The target is the protein component of ribonuclease P from the Patescibacteria group: MLPRVNRLNKQKDFEAVFSRGKLKQDSFLLVRGLPNTYEFSRFGFIVSTRVSKKAVARNRLRRQMSEIIRINLKRIKKGFDIVLAARAKLVGVSYKEMEDVLLGLLKNMNIYV

The starting design is a 92-residue minibinder: DMDELVLEILKKAGIEFDEFIAVTVDDDEDYAFYFILKDGKIIPVNVYYNEDEIPKENGMVIYLEVENGIPKKAKLTYREGDEIKVYELDLQ

This is the structural model for those sequences.
């Protein structure tokens, strides 16, 4: 699991990222990134009901995305609040495909090395 | 499933939205944030059990009446201009 310091967990912080975060997306994911004032990055993961009506499936997908971030955390720039939102096409892709798409988007945002 | 309950309440109250968002980041506490997107705006939907709250300018409040761990009634409160709107629902 992600370390607690790397978790985006306050409502107003999600609001800030939705309102002011810079957006990158493809057919699988949307990513919003917003500079913060910390020496670490924080991550939020969203799977809407349009992706799946089943809470178990949404929670599983959120945990898979979180695990990808945890494993690659040292290669992600510090000082950003980052929200990753799944799109429906992400359902059913392999873990490796999800990893490639997610990290590819972070690289396009210049926050993954 | 609290995500589905909140969504059901919003739909039955006739709240229009483009997207419903439930955010669950960790499991240290059973803690979720709810939002709707409407015409490019993000609107928080806050859920309370112990006390009712009046929504802030751009927000919604759901108060759940719980008996023996089971939600029995819900009250949705939100602002529309200068008016406070209220929708009540029996859940069982």
């Amino acid at each position: 699991m992600l370390p607690r310091v790397n978790r985006l967990n306050k409502q107003k912080d999600f609001e800030a990222v939705f309102s002011r975060g810079k957006l990158k997306q493809d057919s699988f994911l949307l990513v919003r990134g917003l500079p913060n004032t910390y020496e670490f990055s924080r991550f939020g993961f969203i799977v809407s009901t349009r992706v799946s009506k089943k809470a178990v499936a949404r929670n599983r997908l959120r945990r898979q995305m979180s695990e990808i971030i945890r494993i690659n955390l040292k290669r992600i720039k510090k000082g950003f609040d980052i929200v990753l939102a799944a799109r429906a096409k992400l359902v059913g892709v392999s873990y490796k495909e999800m990893e490639d798409v997610l990290l590819g988007l972070l690289k396009n945002m210049n926050i993954y090395v | 499933d609290m995500d589905e309950l909140v969504l059901e309440i919003l739909k039955k109250a006739g709240i229009e939205f483009d997207e419903f968002i439930a955010v669950t980041v960790d499991d240290d506490e059973d803690y979720a944030f709810y939002f709707i997107l409407k015409d490019g705006k993000i609107i928080p939907v806050n859920v309370y059990y112990n006390e009712d709250e009046i929504p802030k300018e751009n927000g919604m409040v759901i108060y759940l009446e719980v008996e023996n761990g089971i939600p029995k009634k819900a009250k949705l409160t939100y602002r529309e201009g200068d008016e406070i709107k209220v929708y009540e629902l029996d859940l069982q």

The target site combines a hydrophobic patch, formed by Phe14, Phe18 and Ile46, with a helix bearing the positively charged Arg58, Arg62 and Arg63. The starting binder lays strand residues on the patch and offers acidic side chains to the helix. All structures and shifts in binding described here are computed, and none has been checked by experiment. Each trial alters the baseline, the best design so far, and is compared with it.

Problem: What do the strand substitutions F20I and F33M do to the binder?

Solution: Predicted affinity is lower. Binder Phe20 only grazes the target, whereas Phe33 rests against target Asn9, Lys10, Gln11 and Phe14, so its ring may be the greater loss. The variant cannot be placed reliably, leaving its contacts unknown.

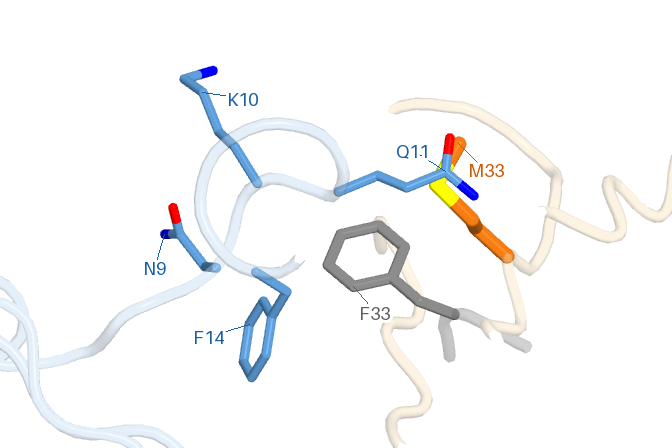
F33M is shown with target Asn9, Lys10, Gln11 and Phe14, the old side chain gray, the new one orange and target residues blue. Only one of the repeated predictions is pictured each time, with dashes for its possible hydrogen bonds; a bond that most other predictions lack is treated as absent in the text.

Problem: How does the binder fare with T24I in its first strand and D27E in a loop?

Solution: The pair lowers predicted affinity. Binder Thr24 brushes target Arg62, and Asp27 forms a salt bridge with target Arg63. Glutamate keeps the charge, and without a dependable model of the complex the decline is unexplained.

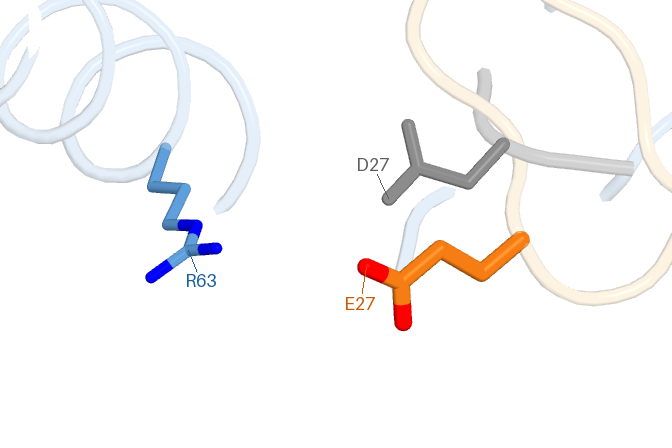
D27E appears beside target Arg63.

Problem: What if D27E comes with T24G and, in the sixth strand, L89I?

Solution: Predicted affinity is much lower, and the binder's placement is uncertain. Binder Leu89 has no lasting target contact to lose. Glycine at 24 might loosen the strand near target Arg62, though its effect is not isolated.

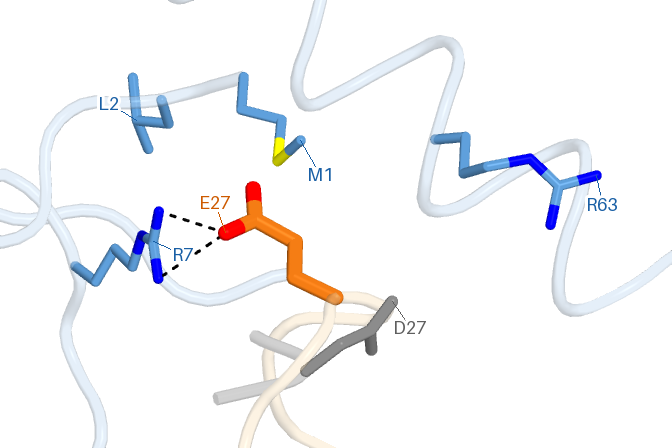
D27E is drawn with target Met1, Leu2, Arg7 and Arg63.

Problem: What follows from E19F in the first strand together with D27V?

Solution: This variant has lower predicted affinity and no trustworthy bound structure. Binder Glu19 hydrogen-bonds to target Ser48, while Asp27 pairs with target Arg63. Hydrophobic side chains can make neither interaction, which may explain the loss.

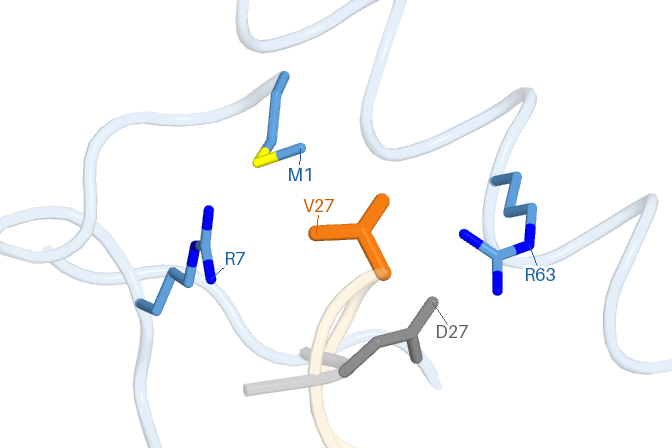
Target Met1, Arg7 and Arg63 are shown around D27V.

Problem: What is the effect of D3E in the first helix and F33Y in the second strand?

Solution: Predicted affinity is higher, and both substitutions enter the baseline. Binder Glu3 keeps the salt bridge to target Arg58 and, one carbon longer, also lies against Ser48 and Thr49, hydrogen-bonding to the latter's backbone. Binder Tyr33 retains ring contacts with target Lys10, Gln11 and Phe14 and adds a hydrogen bond to the Asn9 backbone. Elsewhere, binder Glu19 gains a salt bridge to target Arg50. Both substitutions add a bond while preserving the old chemistry, so either could be responsible.

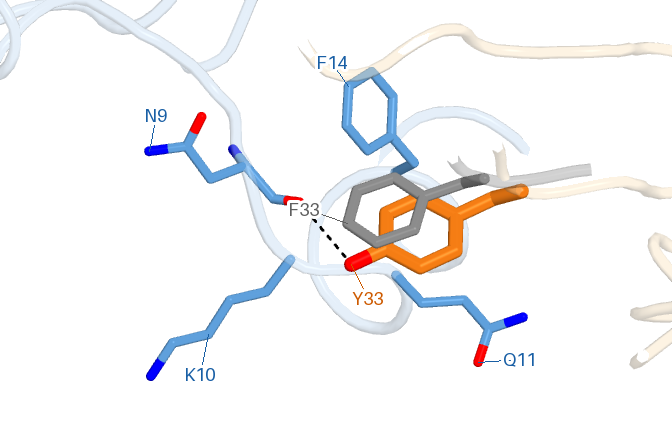
F33Y is shown among target Asn9, Lys10, Gln11 and Phe14.

Problem: How do the strand substitutions I21Y and F35K compare with this baseline?

Solution: They give far lower predicted affinity. Binder Ile21 touches target Phe18, and Phe35 covers target Gln11, Phe14, Glu15 and Phe18. The new arrangement is unresolved, but lysine may suit this largely hydrophobic surface poorly, and tyrosine may crowd it.

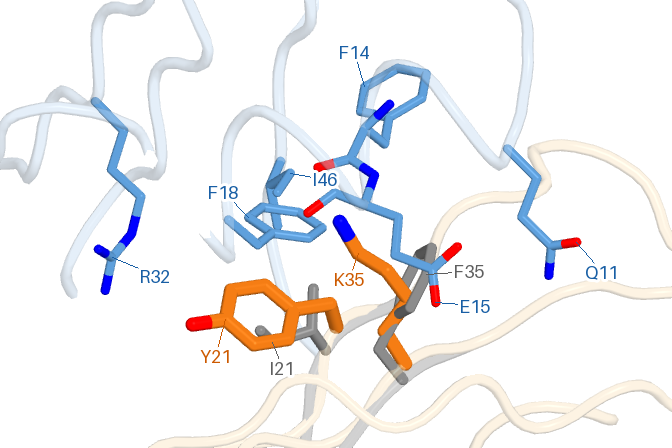
F35K and I21Y appear with target Phe14, Phe18, Ile46 and their neighbours.

Problem: What happens with Y33H and F35Y, both in the second strand?

Solution: Predicted affinity drops steeply, and no convincing complex emerges. The binder's original rings both contact target Gln11 and Phe14. Their replacements are aromatic too, suggesting that size or polarity also matters at one or both positions.

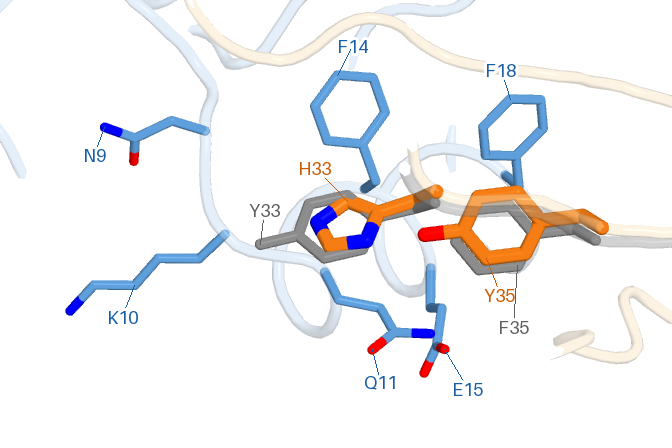
F35Y and Y33H are drawn with target residues including Gln11, Phe14 and Phe18.

Problem: Where do the loop substitutions D1E, D27E and Y31E lead?

Solution: They lead to much lower predicted affinity. Binder Asp1 pairs with target Arg58, as glutamate also could, and Asp27 and Tyr31 have no persistent target contact in this baseline. With the variant's position unclear, the contacts offer no explanation.

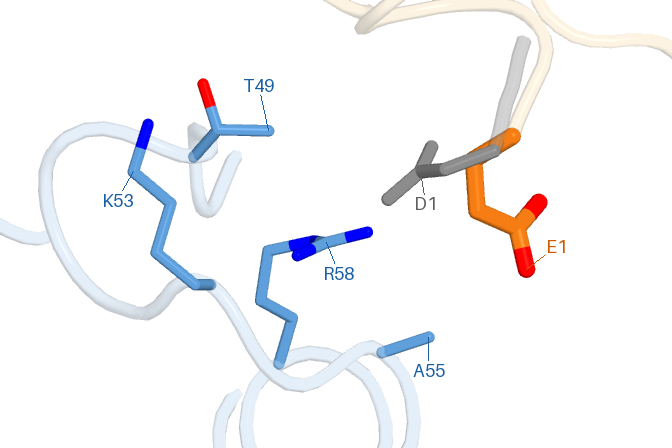
D1E is shown with target Thr49, Lys53, Ala55 and Arg58.

Problem: What comes of Y33Q with I42Q in the third strand?

Solution: Predicted affinity is far lower. The binder gives up its ring against target Phe14 and the isoleucine against target Phe18 and Ser19. Polar glutamines probably cover these surfaces less well, although their contacts cannot be established.

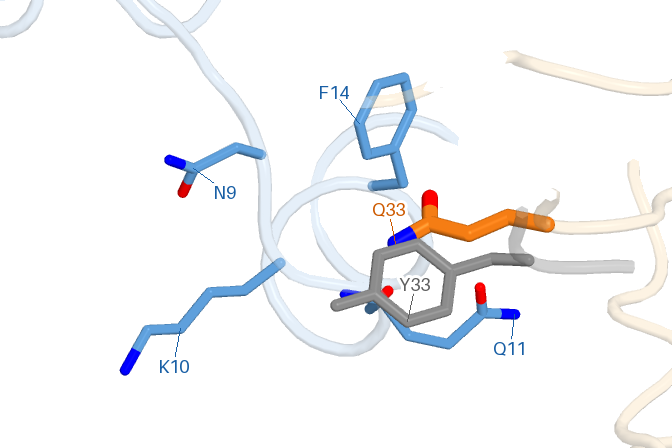
Y33Q appears beside target Asn9, Lys10, Gln11 and Phe14.

Problem: How do E3A and E4Q in the first helix perform alongside E19D?

Solution: A large fall in predicted affinity results, with no reliable placement. Binder Glu3 and Glu4 both touch target Thr49, while Glu3 and Glu19 pair with target Arg58 and Arg50 respectively. Removing two acids and shortening another plausibly weakens the match to this basic region.

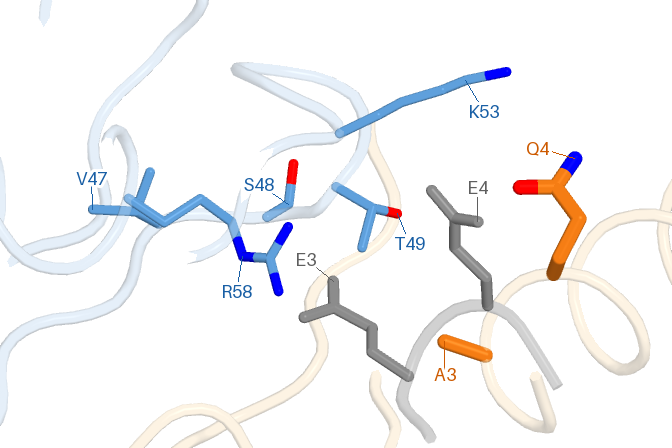
E3A and E4Q are drawn with target Val47, Ser48, Thr49, Lys53 and Arg58.

Problem: What do D1E and D27E do when joined by L37R in the second strand?

Solution: Predicted affinity is much higher, and all three are carried forward. Binder Glu1 keeps the bridge to target Arg58 and adds contact with Thr49. Where binder Asp27 and Leu37 had no stable partners, Glu27 leans on target Arg63 and Arg37 hydrogen-bonds to the target Phe18 backbone, despite the like charge of target Arg32 nearby. Binder Glu4 gains a salt bridge to target Lys53 and Thr24 settles against target Arg62, while Glu19 loses its bridge to target Arg50.

D1E and D27E also appeared in the unsuccessful trial with Y31E. The contrast suggests that Arg37 helps, that Glu31 harms, or both.

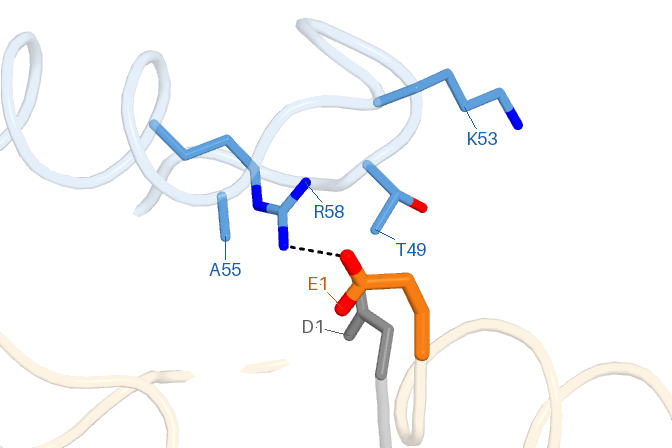
Target Thr49, Lys53, Ala55 and Arg58 are shown around D1E.

Problem: How does this baseline respond to E1F and R37Y?

Solution: Predicted affinity is lower. Binder Tyr37 keeps the backbone bond to target Phe18, rests against that residue and hydrogen-bonds to target Arg32. However, binder Phe1 loses hold of target Thr49 and Arg58. Binder Glu4 also loses target Lys53, and Ile42 loses target Glu15. These losses seem to outweigh the added contacts at 37.

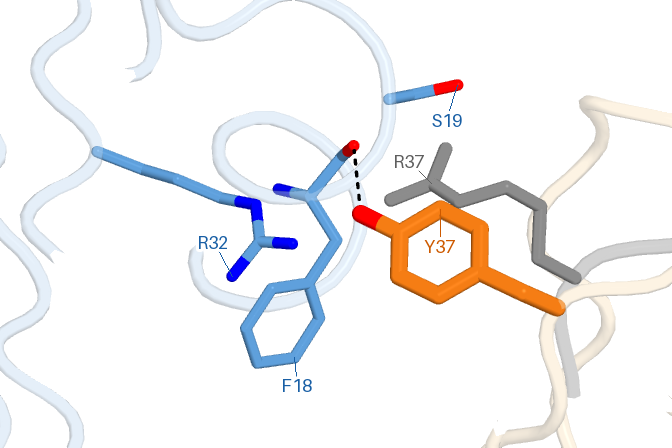
R37Y is shown with target Phe18, Ser19 and Arg32.

Problem: What results from F20E in the first strand and V86T in the sixth?

Solution: The variant's predicted affinity is far lower and its binding mode uncertain. Binder Phe20 merely skims target Arg50, and Val86 makes no regular target contact, so the interface explains little. More polar side chains might disturb the binder's own fold.

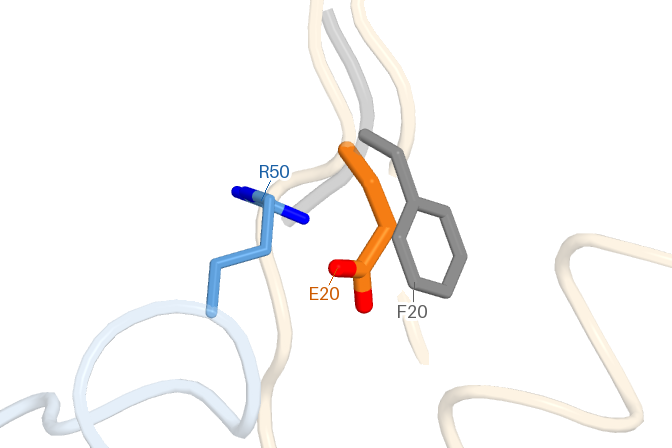
F20E appears beside target Arg50.

Problem: What about the loop substitution V25Q combined with Y33E?

Solution: Predicted affinity falls sharply. Binder Val25 and Tyr33 both engage target Asn9, and the ring extends over target Lys10, Gln11 and Phe14. The new contacts are unknown, but glutamate is unlikely to replace that broad surface.

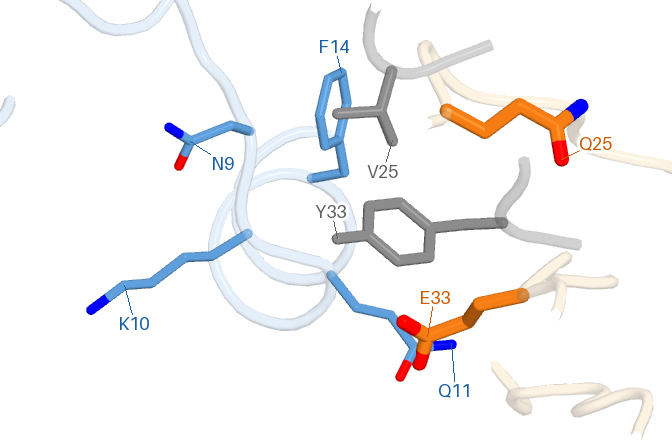
Y33E and V25Q are drawn with target Asn9, Lys10, Gln11 and Phe14.

Problem: How do the loop substitutions E27L and E29Y fare with F35R?

Solution: Together they make predicted affinity much lower, leaving no credible bound model. Binder Glu27 touches target Arg63, and Glu29 forms a salt bridge with target Arg62. Removing these acids could hurt, as could placing a charge by target Phe14 and Phe18.

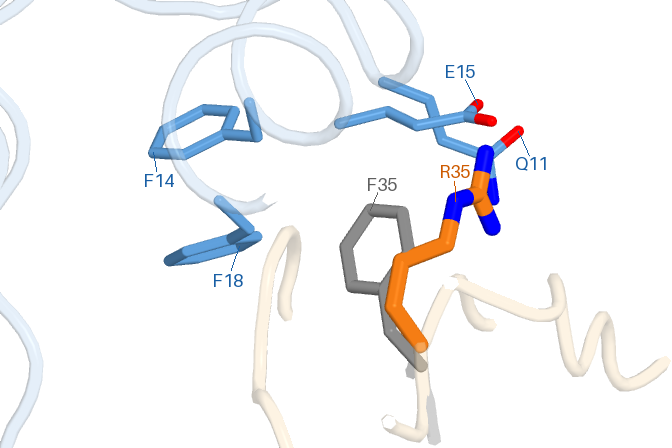
F35R is shown among target Gln11, Phe14, Glu15 and Phe18.

Problem: What do the strand substitutions T24W and I42R bring?

Solution: Predicted affinity is far lower, and the fit is undetermined. Binder Thr24 sits against target Arg62, where tryptophan may be too bulky. Binder Ile42 meets target Glu15, Phe18 and Ser19, packing that flexible, charged arginine may not reproduce.

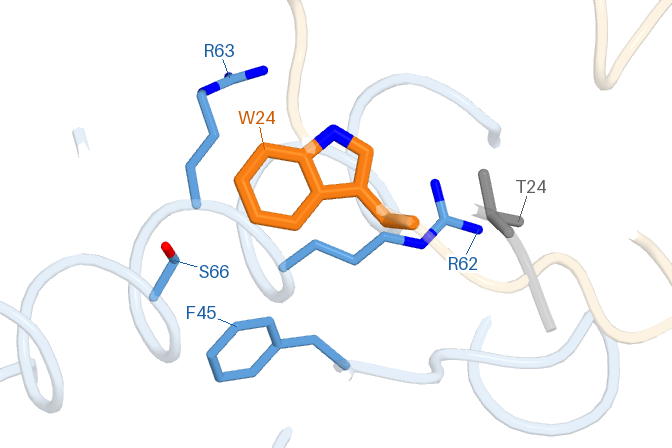
T24W appears with target Phe45, Arg62, Arg63 and Ser66.

Problem: What happens when A22E in the first strand accompanies Y33F?

Solution: Much lower predicted affinity follows, without a clear bound arrangement. Phenylalanine lacks the hydroxyl for bonding to the target Asn9 backbone, and binder Ala22, just grazing target Ile46, becomes a charge near a hydrophobic residue. The starting design accommodates Phe33, so Glu22 may well contribute.

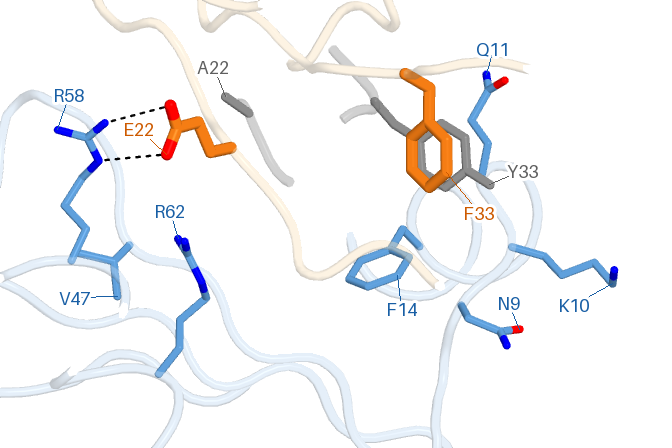
Y33F and A22E are drawn with target residues including Asn9, Phe14, Val47 and Arg58.

Problem: How does the pair E29L and F35I compare with the baseline?

Solution: Its predicted affinity is far lower. Leucine cannot keep the salt bridge to target Arg62, and isoleucine, though hydrophobic, may cover target Phe14 and Phe18 less fully than a ring. The modelled complex is too uncertain to check this.

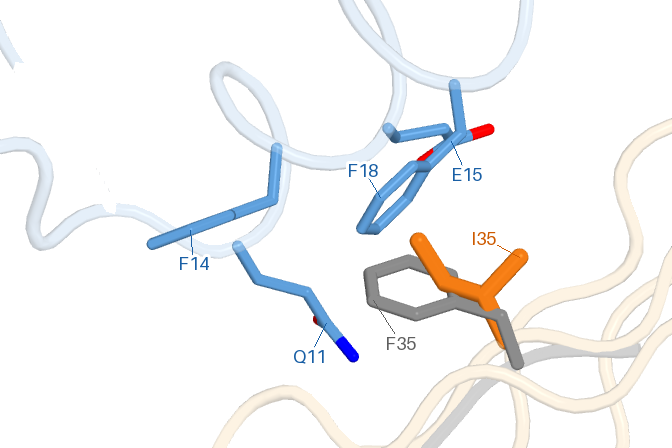
F35I is shown beside target Gln11, Phe14, Glu15 and Phe18.

Problem: What is the outcome of E29K with N46A in the third strand?

Solution: Predicted affinity is much lower, with the binder's position in doubt. Lysine reverses the charge facing target Arg62, and alanine removes binder Asn46's hydrogen bond to target Gln11. Either could account for the decline.

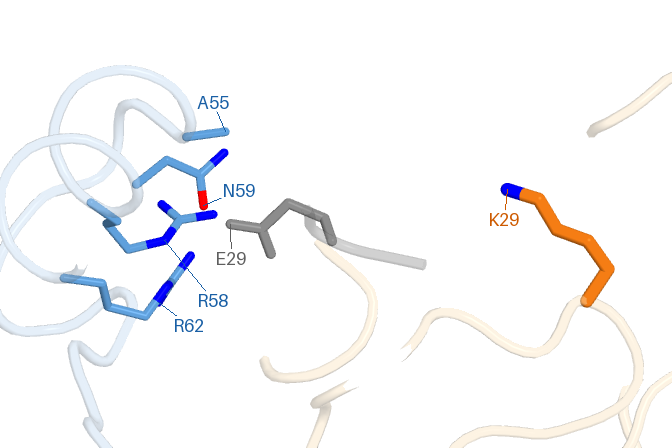
E29K appears with target Ala55, Arg58, Asn59 and Arg62.

The best design overall carries D1E, D3E, D27E, F33Y and L37R, and has much higher predicted affinity than the start: EMEELVLEILKKAGIEFDEFIAVTVDEDEDYAYYFIRKDGKIIPVNVYYNEDEIPKENGMVIYLEVENGIPKKAKLTYREGDEIKVYELDLQ

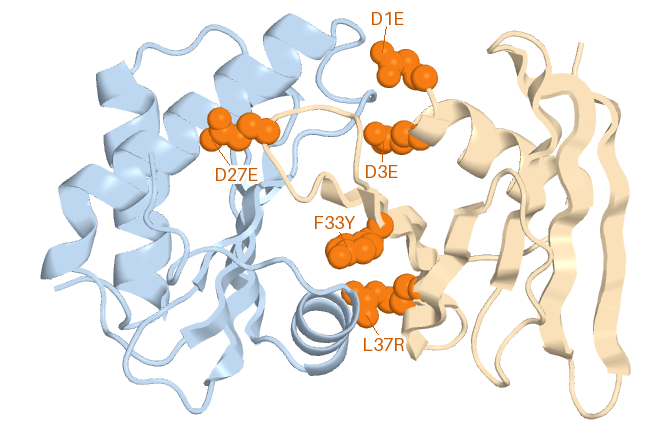
The whole complex shows the target in pale blue and the binder in pale orange, with the substituted side chains as orange spheres.

The predictions favor a binder that covers target Phe14 and Phe18 with aromatic and aliphatic side chains: Tyr33 and Phe35, flanked by Ile21, Val23 and Ile42. Hydrogen bonds border this patch, from binder Tyr33 and Arg37 to the backbones of target Asn9 and Phe18, and from binder Asn46 to target Gln11. Glutamates suit the basic surface, with binder positions 1, 3 and 4 around target Thr49, Lys53 and Arg58, and positions 27 and 29 beside target Arg63 and Arg62.

The predictions disfavor variants that lose the ring at binder position 33 or 35, make 42 polar, put great bulk at 24, or remove the acids at 1, 3, 4 or 29. Because every trial combines substitutions, these preferences are inferences about each position.